User: The target is a winged helix-turn-helix domain-containing protein from Streptomyces shenzhenensis.
Target sequence: MTDGHRPAGRLALHPDTRAVTLDGRTVRLSRKEFQLLALFVAEPDTVHTAAELVRRVWHAPPLPEAGPAVDVEVARLRAKLGFPPFLHGRRGAGYRLDASALSEAGPADAEGADPE
Starting binder, 65 residues: MTEKDREIVLRFMFLKLPVYEKYKKLARKLRKKGKIKLAKEAKRIYNEIQDSIDELQDNFEDLIA

Predicted complex (target, then binder):
């Protein structure tokens, strides 16, 4: 199983356009989706609760409606990125981005020099 | 805009997201039952709801900034 690619920074954030490049594919994100991803990238391997994200991204008090809304925004972010395996989490348990996604390891594509 | 006004707007925006999620679940159920046209319609609706919320959030952040 040899479908690897040479890593080159799999995930790149472009704040000016709110765009993300993932494995050569560029995706435009909403302001909140980008802010969420930027926080995850800045603090990898750390579980971020919805309450924390409400406070840090929306600058809002702990409103009962906010947690479900954050869960929705993270779900949209995941979908736009193609459900990347390095972004984990569930409603009620929080969300985490694996630091390995910031180096070179992709979900299955870390190889380039093999003959056919 | 006061902090109270901002909180009211935020609560309103946050309340719309459960509706979005209900349509998303409906779309998934319809796809599993093979009702693809209806599932695509439900998906259009929930995408429009989410896009509307994103636009509203952007507008309010610009006004507050």
């Amino acid at each position: 199983m040899t479908d690897g690619h040479r890593p080159a920074g799999r995930l790149a954030l472009h704040p000016d356009t709110r765009a993300v490049t993932l494995d050569g594919r560029t995706v435009r994100l909403s302001r909140k989706e980008f802010q969420l991803l930027a926080l995850f990238v800045a603090e990898p391997d750390t579980v971020h609760t919805a309450a924390e994200l409400v406070r840090r991204v929306w600058h809002a008090p702990p409103l009962p409606e906010a947690g479900p809304a954050v869960d929705v925004e993270v779900a949209r972010l995941r979908a736009k990125l193609g459900f990347p395996p390095f972004l984990h989490g569930r409603r009620g348990a929080g969300y985490r981005l694996d630091a390995s996604a910031l180096s070179e390891a992709g979900p299955a594509d870390a190889e380039g020099a093999d003959p056919e | 805009m006061t902090e109270k006004d901002r909180e009211i707007v935020l609560r309103f925006m946050f309340l719309k997201l459960p509706v979005y999620e209900k349509y998303k679940k409906l779309a998934r159920k319809l796809r599993k039952k093979g009702k693809i046209k209806l599932a695509k319609e439900a998906k259009r609706i929930y995408n429009e709801i989410q896009d509307s919320i994103d636009e509203l959030q952007d507008n309010f952040e610009d006004l507050i900034a």
Every structure and every verdict on binding here is computed; none of it is measured in a laboratory.

User: The first design carries p.Lys16Leu, in the binder's first helix. What does it do to the binder's affinity for the target?

Expert: No old contact can be listed for Lys16, because the starting binder has no reliably predicted position on the target. The substitution is predicted to raise affinity, so this design becomes the template. Leu16 itself makes no lasting contact with the target. The contacts therefore don't explain the gain; an effect within the binder is possible but not shown.

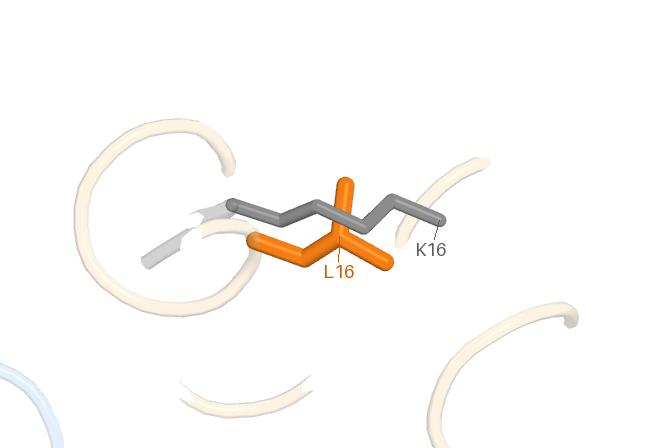
p.Lys16Leu, with the old side chain gray and the new one orange; the target's residues, blue in these views, are all too far away to be drawn. Here and below, any dashes link polar atoms that lie close in one sampled model; the description keeps to bonds found in a majority of the models.

User: Next is p.Glu21Asp, further along the same helix. Glu21 lies against the target's Val72 and forms a salt bridge with its Arg91. Does the variant weaken or strengthen the association?

Expert: Neither, according to the prediction, and the template stays as it is. Asp21 keeps both the Val72 contact and the salt bridge. The likely reason is that aspartate carries the same negative charge on a slightly shorter side chain.

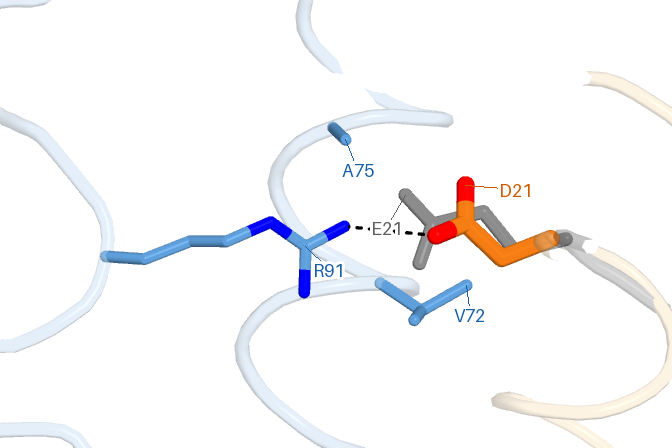
p.Glu21Asp beside the target's Val72, Ala75 and Arg91.

User: Now the second helix, with p.Asp58Leu. Asp58 forms a salt bridge with the target's Arg31. Is the variant a gain, a loss or neutral?

Expert: A predicted loss, so the substitution is dropped. The model no longer places the binder reliably, which leaves no new contacts to read. Leucine has no charge to offer Arg31, and that probably accounts for at least part of the loss.

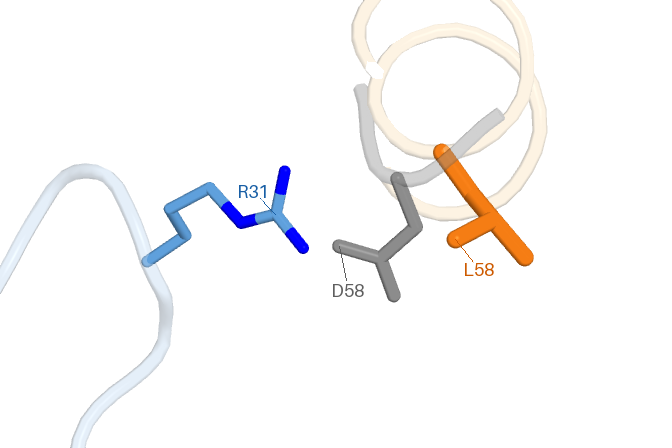
p.Asp58Leu near the target's Arg31, with the variant laid onto the earlier design's pose.

User: p.Gln50Gly is also in the second helix, where Gln50 hydrogen-bonds to the target's Arg76. What happens to affinity?

Expert: It is predicted to rise, and Gly50 joins the template. The link to Arg76 survives, now made by the binder's backbone instead of a side chain. Nearby, the binder's Asp54 comes to rest against the target's Ser30, but it also sits near Glu33 and Glu73, which share its negative charge. With changes pointing both ways, the contacts don't clearly explain the gain.

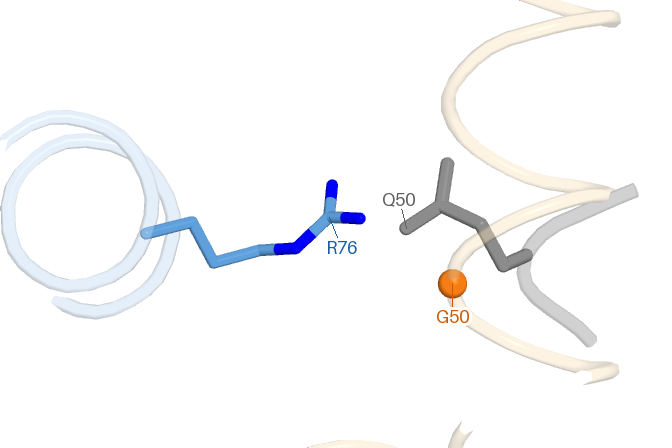
p.Gln50Gly beside the target's Arg76.

User: Back in the first helix, p.Met13Ile changes a residue with no lasting contact on the target. Does it weaken or strengthen the association?

Expert: It strengthens it, by prediction, and Ile13 is carried forward. The new side chain has no lasting target contact either, so the interface offers no explanation.

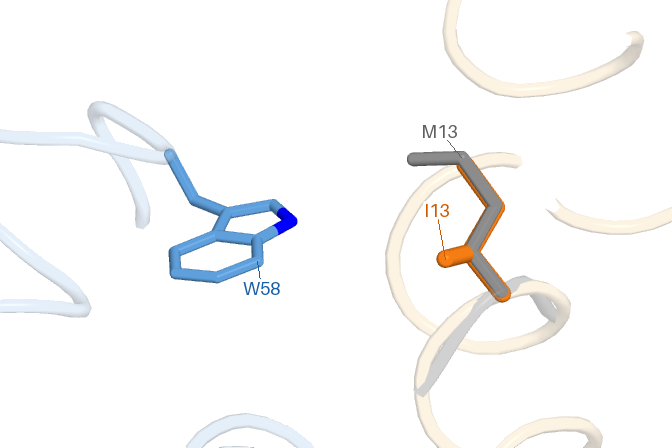
p.Met13Ile, with the target's Trp58 the nearest residue drawn.

User: p.Pro18Leu is next. Pro18 sits in the first helix and only grazes the target's Val72. Gain, loss or neutral?

Expert: A predicted gain, and Leu18 enters the template. It now lies against the target's Glu65, Pro68 and Ala69. The likely reason is that leucine's longer nonpolar side chain covers more of this surface.

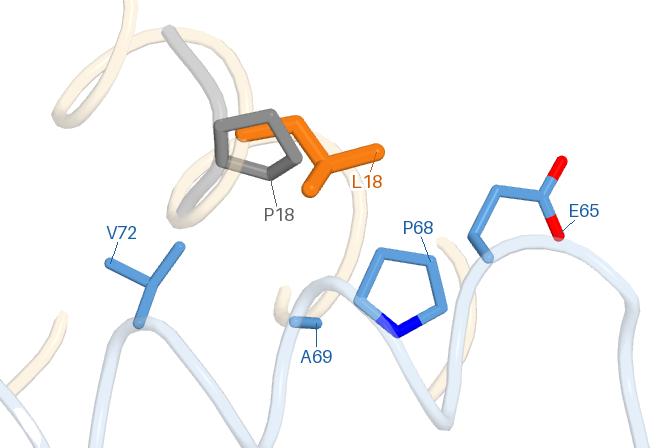
p.Pro18Leu beside the target's Glu65, Pro68, Ala69 and Val72.

User: Then p.Phe14Ile. Phe14, in the first helix, touches the target's Trp58, Ala60, Leu63, Glu65, Ala66 and Ala69. What does the swap do to affinity?

Expert: Nothing meaningful, the model predicts, and Phe14 stays. Ile14 keeps Leu63, Glu65, Ala66 and Ala69 but gives up Trp58 and Ala60. Elsewhere, Leu10 gains Leu63, while Arg11 loses its salt bridge with Glu65, and Leu15 and Leu18 each lose a contact. Isoleucine is smaller but still nonpolar, which may be why the change is tolerated here.

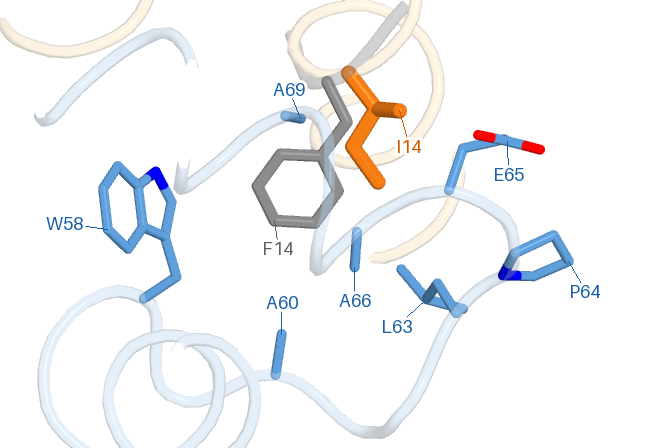
p.Phe14Ile among the target's Trp58, Ala60, Leu63, Pro64, Glu65, Ala66 and Ala69.

User: p.Leu17Pro puts a proline within the first helix. Leu17 touches the target's Ala69, Val72 and Glu73. Weaker or stronger?

Expert: Neither, by prediction; the template is unchanged. Pro17 meets the same three residues. Other contacts shift: Leu10 reaches Leu63 and Ile53 reaches Arg76, while Arg6 loses a hydrogen bond to the backbone of Trp58 and Asp62 loses its salt bridge with Arg31. Proline often disturbs helices, so the neutral result deserves some caution, but the nonpolar contact at this position does persist.

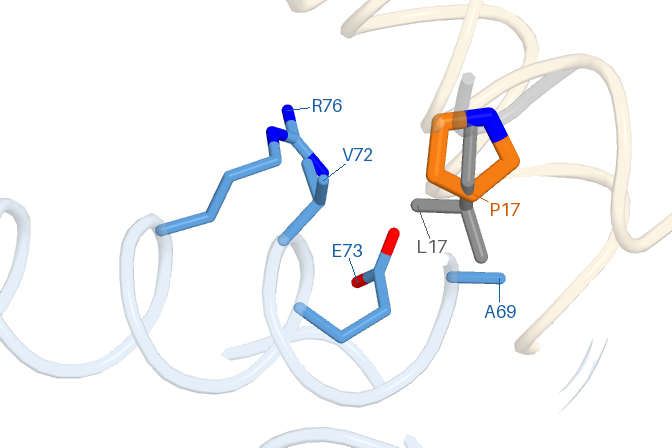
p.Leu17Pro beside the target's Ala69, Val72, Glu73 and Arg76.

User: Near the start of the first helix, p.Glu7Gly removes a side chain that lies against the target's Leu63. How would you label it?

Expert: Neutral, as predicted, so Glu7 remains. Gly7 has no lasting contact with the target. Glu7 has only that one contact to lose, which suggests it contributes little.

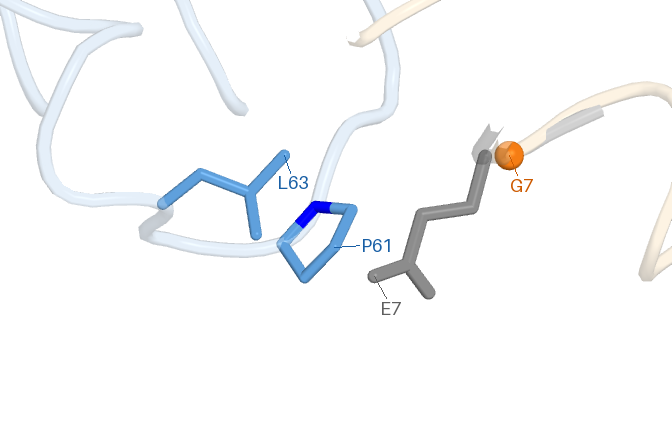
p.Glu7Gly near the target's Pro61 and Leu63.

User: p.Gln57His is in the second helix. Gln57 lies along the target's Lys32 and hydrogen-bonds to its Trp58. What does histidine do to affinity?

Expert: Nothing meaningful in the prediction, and Gln57 stays. His57 keeps both interactions and also rests against Trp58. Histidine is another polar side chain able to hydrogen-bond, which probably explains the even result.

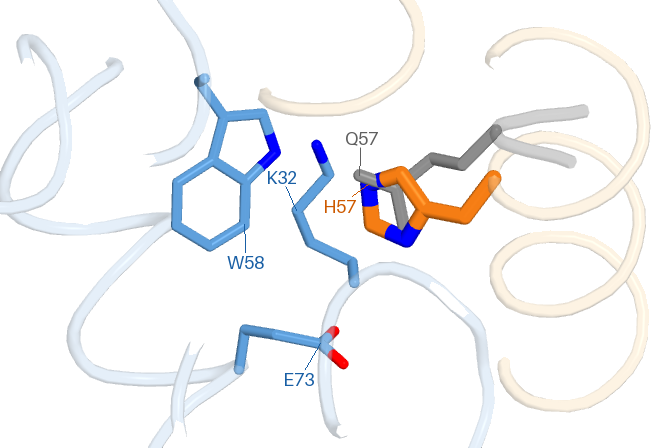
p.Gln57His beside the target's Lys32, Trp58 and Glu73.

User: In the first helix, p.Leu10Trp replaces a leucine that touches the target's Trp58 and Ala60. Does it weaken or strengthen the association?

Expert: It is predicted to strengthen it, and Trp10 becomes part of the template. Trp10 lies against Ala60 and Pro61. Arg11 also gains contact with Glu65, and Asp58 and Glu61 both form salt bridges with Arg31, though Arg6 loses its hydrogen bonds to the backbones of Trp58 and His59. Tryptophan's broad aromatic surface probably suits the alanine and proline, but the gain can't be separated from the new salt bridges.

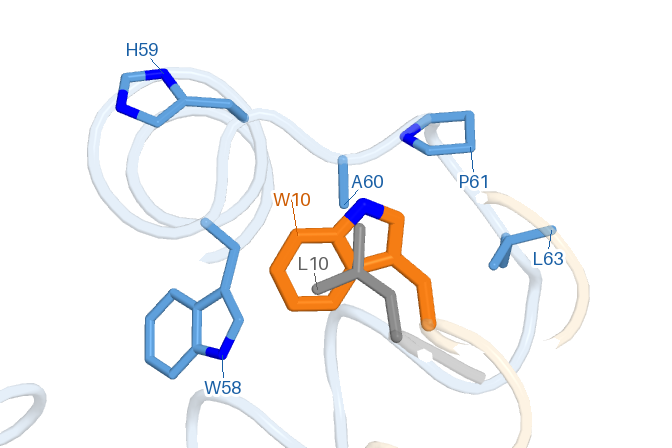
p.Leu10Trp near the target's Trp58, His59, Ala60, Pro61 and Leu63.

User: Position 57 again, this time p.Gln57Glu. In the present template, Gln57 lies along the target's Lys32 and hydrogen-bonds to both Trp58 and Glu73. Gain, loss or neutral?

Expert: A loss, and a large one by prediction, so it is rejected. Glu57 still touches Lys32, but both hydrogen bonds are gone and its negative charge now sits near that of Glu73. Asp58 and Glu61 also lose their salt bridges with Arg31, although Asp58 keeps hydrogen bonds there. Repulsion from Glu73 is the likely problem; neutral glutamine avoids it.

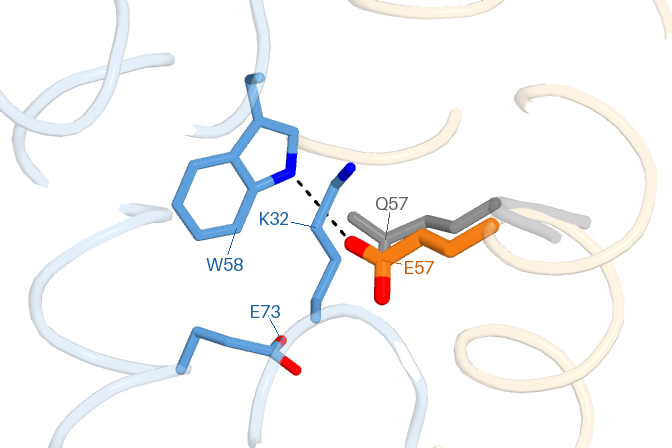
p.Gln57Glu beside the target's Lys32, Trp58 and Glu73.

User: p.Arg11His, in the first helix, alters a residue that touches the target's Leu63 and Glu65 and forms a salt bridge with Glu65. What is the effect on affinity?

Expert: No meaningful change is predicted, and Arg11 stays. His11 still touches Glu65 and hydrogen-bonds to it, but loses Leu63; Leu18 also loses its contact with Glu65. The remaining polar link may be enough, or the salt bridge may matter little.

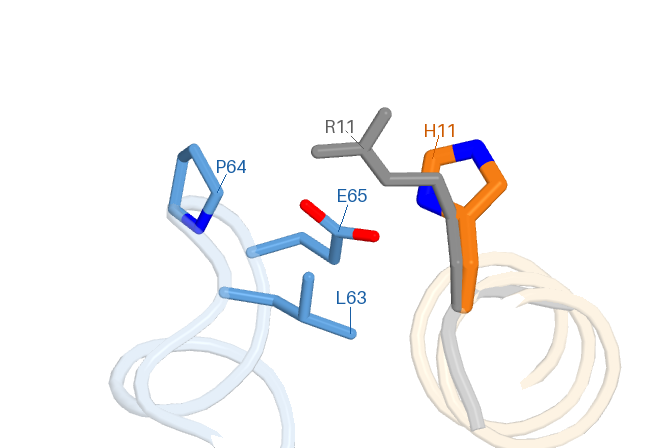
p.Arg11His beside the target's Leu63, Pro64 and Glu65.

User: p.Glu61Lys reverses a charge in the second helix. Glu61 has a salt bridge with the target's Arg31 and a hydrogen bond to its Gln35. Weaker or stronger?

Expert: Weaker, the model predicts, and the substitution is not kept. Lys61 makes no lasting target contact. Asp58 and Asp62 lose their own salt bridges with Arg31 as well. A positive lysine is probably repelled by the positive arginine.

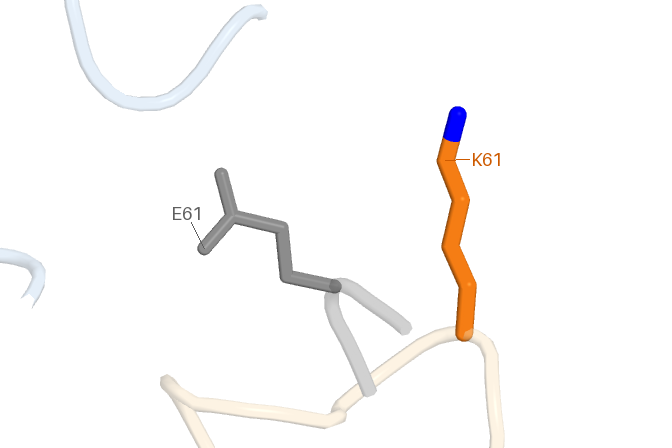
p.Glu61Lys, with the old binder laid onto the new pose and no target residue near enough to be drawn.

User: Position 11 returns with p.Arg11Asn, against the same contacts with the target's Leu63 and Glu65. Which label fits?

Expert: Neutral, by prediction, so Arg11 remains. Asn11 makes only slight contact with Leu63 and Glu65, and the salt bridge is gone. Since neither asparagine nor histidine changes the outcome, that salt bridge appears dispensable.

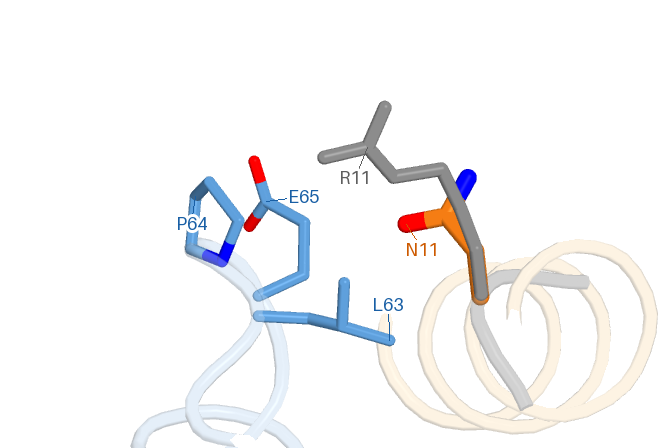
p.Arg11Asn beside the target's Leu63, Pro64 and Glu65.

User: p.Phe14Ile comes up again, now with Trp10 in the template. Phe14 still touches the target's Trp58, Ala60, Leu63, Glu65, Ala66 and Ala69. What does the swap do to affinity this time?

Expert: It is predicted to lower it, so Phe14 stays. As before, Ile14 loses Trp58 and Ala60. Trp10 picks up Val54, Leu63 and a hydrogen bond to the backbone of Pro61, but Arg11 loses its hold on Glu65, and Leu15 its contact there. Much the same losses are neutral in the earlier template, so the contacts alone don't settle the difference; the phenylalanine may simply matter more beside Trp10.

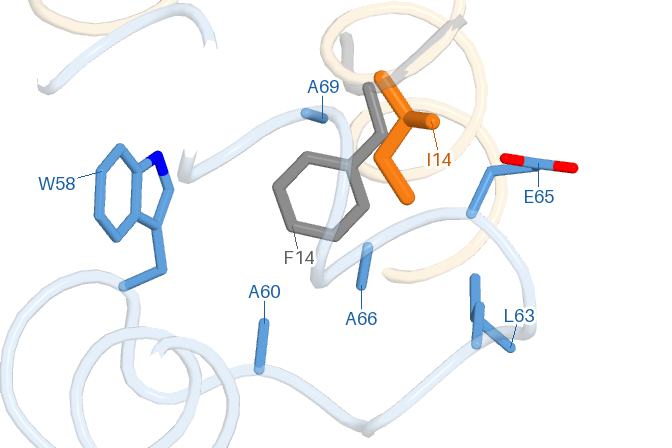
p.Phe14Ile in the Trp10 template, among the target's Trp58, Ala60, Leu63, Glu65, Ala66 and Ala69.

User: p.Leu17His revisits position 17, where leucine touches the target's Ala69, Val72 and Glu73. Does the association change?

Expert: It grows neither weaker nor stronger in the prediction, and Leu17 is retained. His17 keeps all three contacts and adds a hydrogen bond to Glu73. Glu61 gains a salt bridge with Lys32, while Arg11, Leu18 and Asp54 each lose a contact. These small exchanges may roughly cancel.

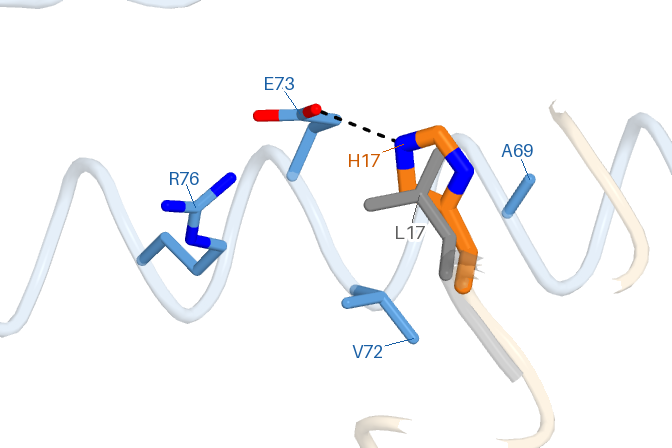
p.Leu17His beside the target's Ala69, Val72, Glu73 and Arg76.

User: p.Phe14Arg places a charged side chain where Phe14 meets the target's Trp58, Ala60, Leu63, Glu65, Ala66 and Ala69. Gain, loss or neutral?

Expert: A large predicted loss, and the template keeps Phe14. Arg14 touches only Glu65 and Ala69. Arg11, Leu15 and Leu18 also lose contact with Glu65, though Glu61 gains a salt bridge with Lys32. A positive charge is probably a poor match for this largely nonpolar patch.

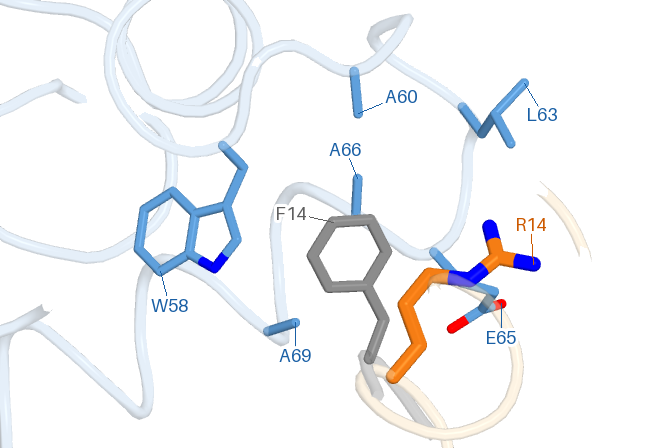
p.Phe14Arg among the target's Trp58, Ala60, Leu63, Glu65, Ala66 and Ala69.

User: And p.Glu21Trp? Glu21 touches the target's Val72 and forms a salt bridge with its Arg91. What happens to affinity?

Expert: Nothing meaningful, by prediction; Glu21 stays. Trp21 touches Val72 and Ala75 but has no charge to pair with Arg91. Added nonpolar contact may offset the lost salt bridge.

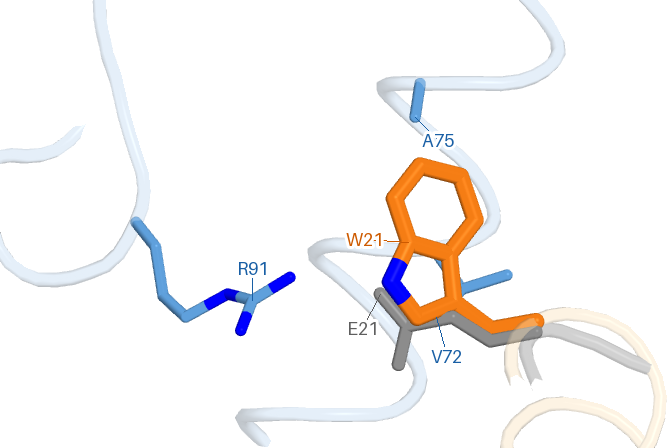
p.Glu21Trp beside the target's Val72, Ala75 and Arg91.

User: Which design is the overall best?

Expert: The current template, which combines p.Lys16Leu, p.Gln50Gly, p.Met13Ile, p.Pro18Leu and p.Leu10Trp. Its predicted binding is far better than the starting binder's.
Best design: MTEKDREIVWRFIFLLLLVYEKYKKLARKLRKKGKIKLAKEAKRIYNEIGDSIDELQDNFEDLIA

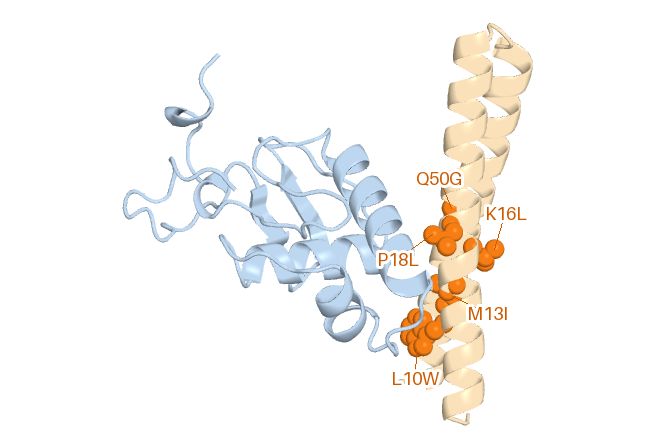
The whole complex, with the target pale blue, the binder pale orange and the side chains that differ from the start shown as orange spheres.

User: So what does this target want from a binder?

Expert: The predictions favor a nonpolar face on the first helix and well-placed negative charge on the second. Phe14 is the centerpiece of the first: it reaches from the target's Trp58 to Ala69, isoleucine is neutral in one template and worse in another, and arginine is far worse. Leu18 extends that face over Pro68 and Ala69, and a broad aromatic at position 10 is favored against Ala60 and Pro61.

On the second helix, Asp58 and Glu61 answer the target's Arg31. Losing the acid at 58 or reversing the charge at 61 is predicted to hurt. Position 57 calls for a side chain that is polar but not negative: glutamine and histidine do equally well, while glutamate, close to the target's Glu73, is far worse.

Other positions look forgiving. Those at 7, 11, 17 and 21 tolerate every substitution tried, even when a salt bridge disappears, so a visible contact is not always an important one. The gains from Leu16, Ile13 and Gly50 are worth keeping in this design, but the contacts don't explain them well enough to make a general rule.

What to avoid, then, is positive charge at 14 or 61, negative charge at 57, and an uncharged leucine at 58.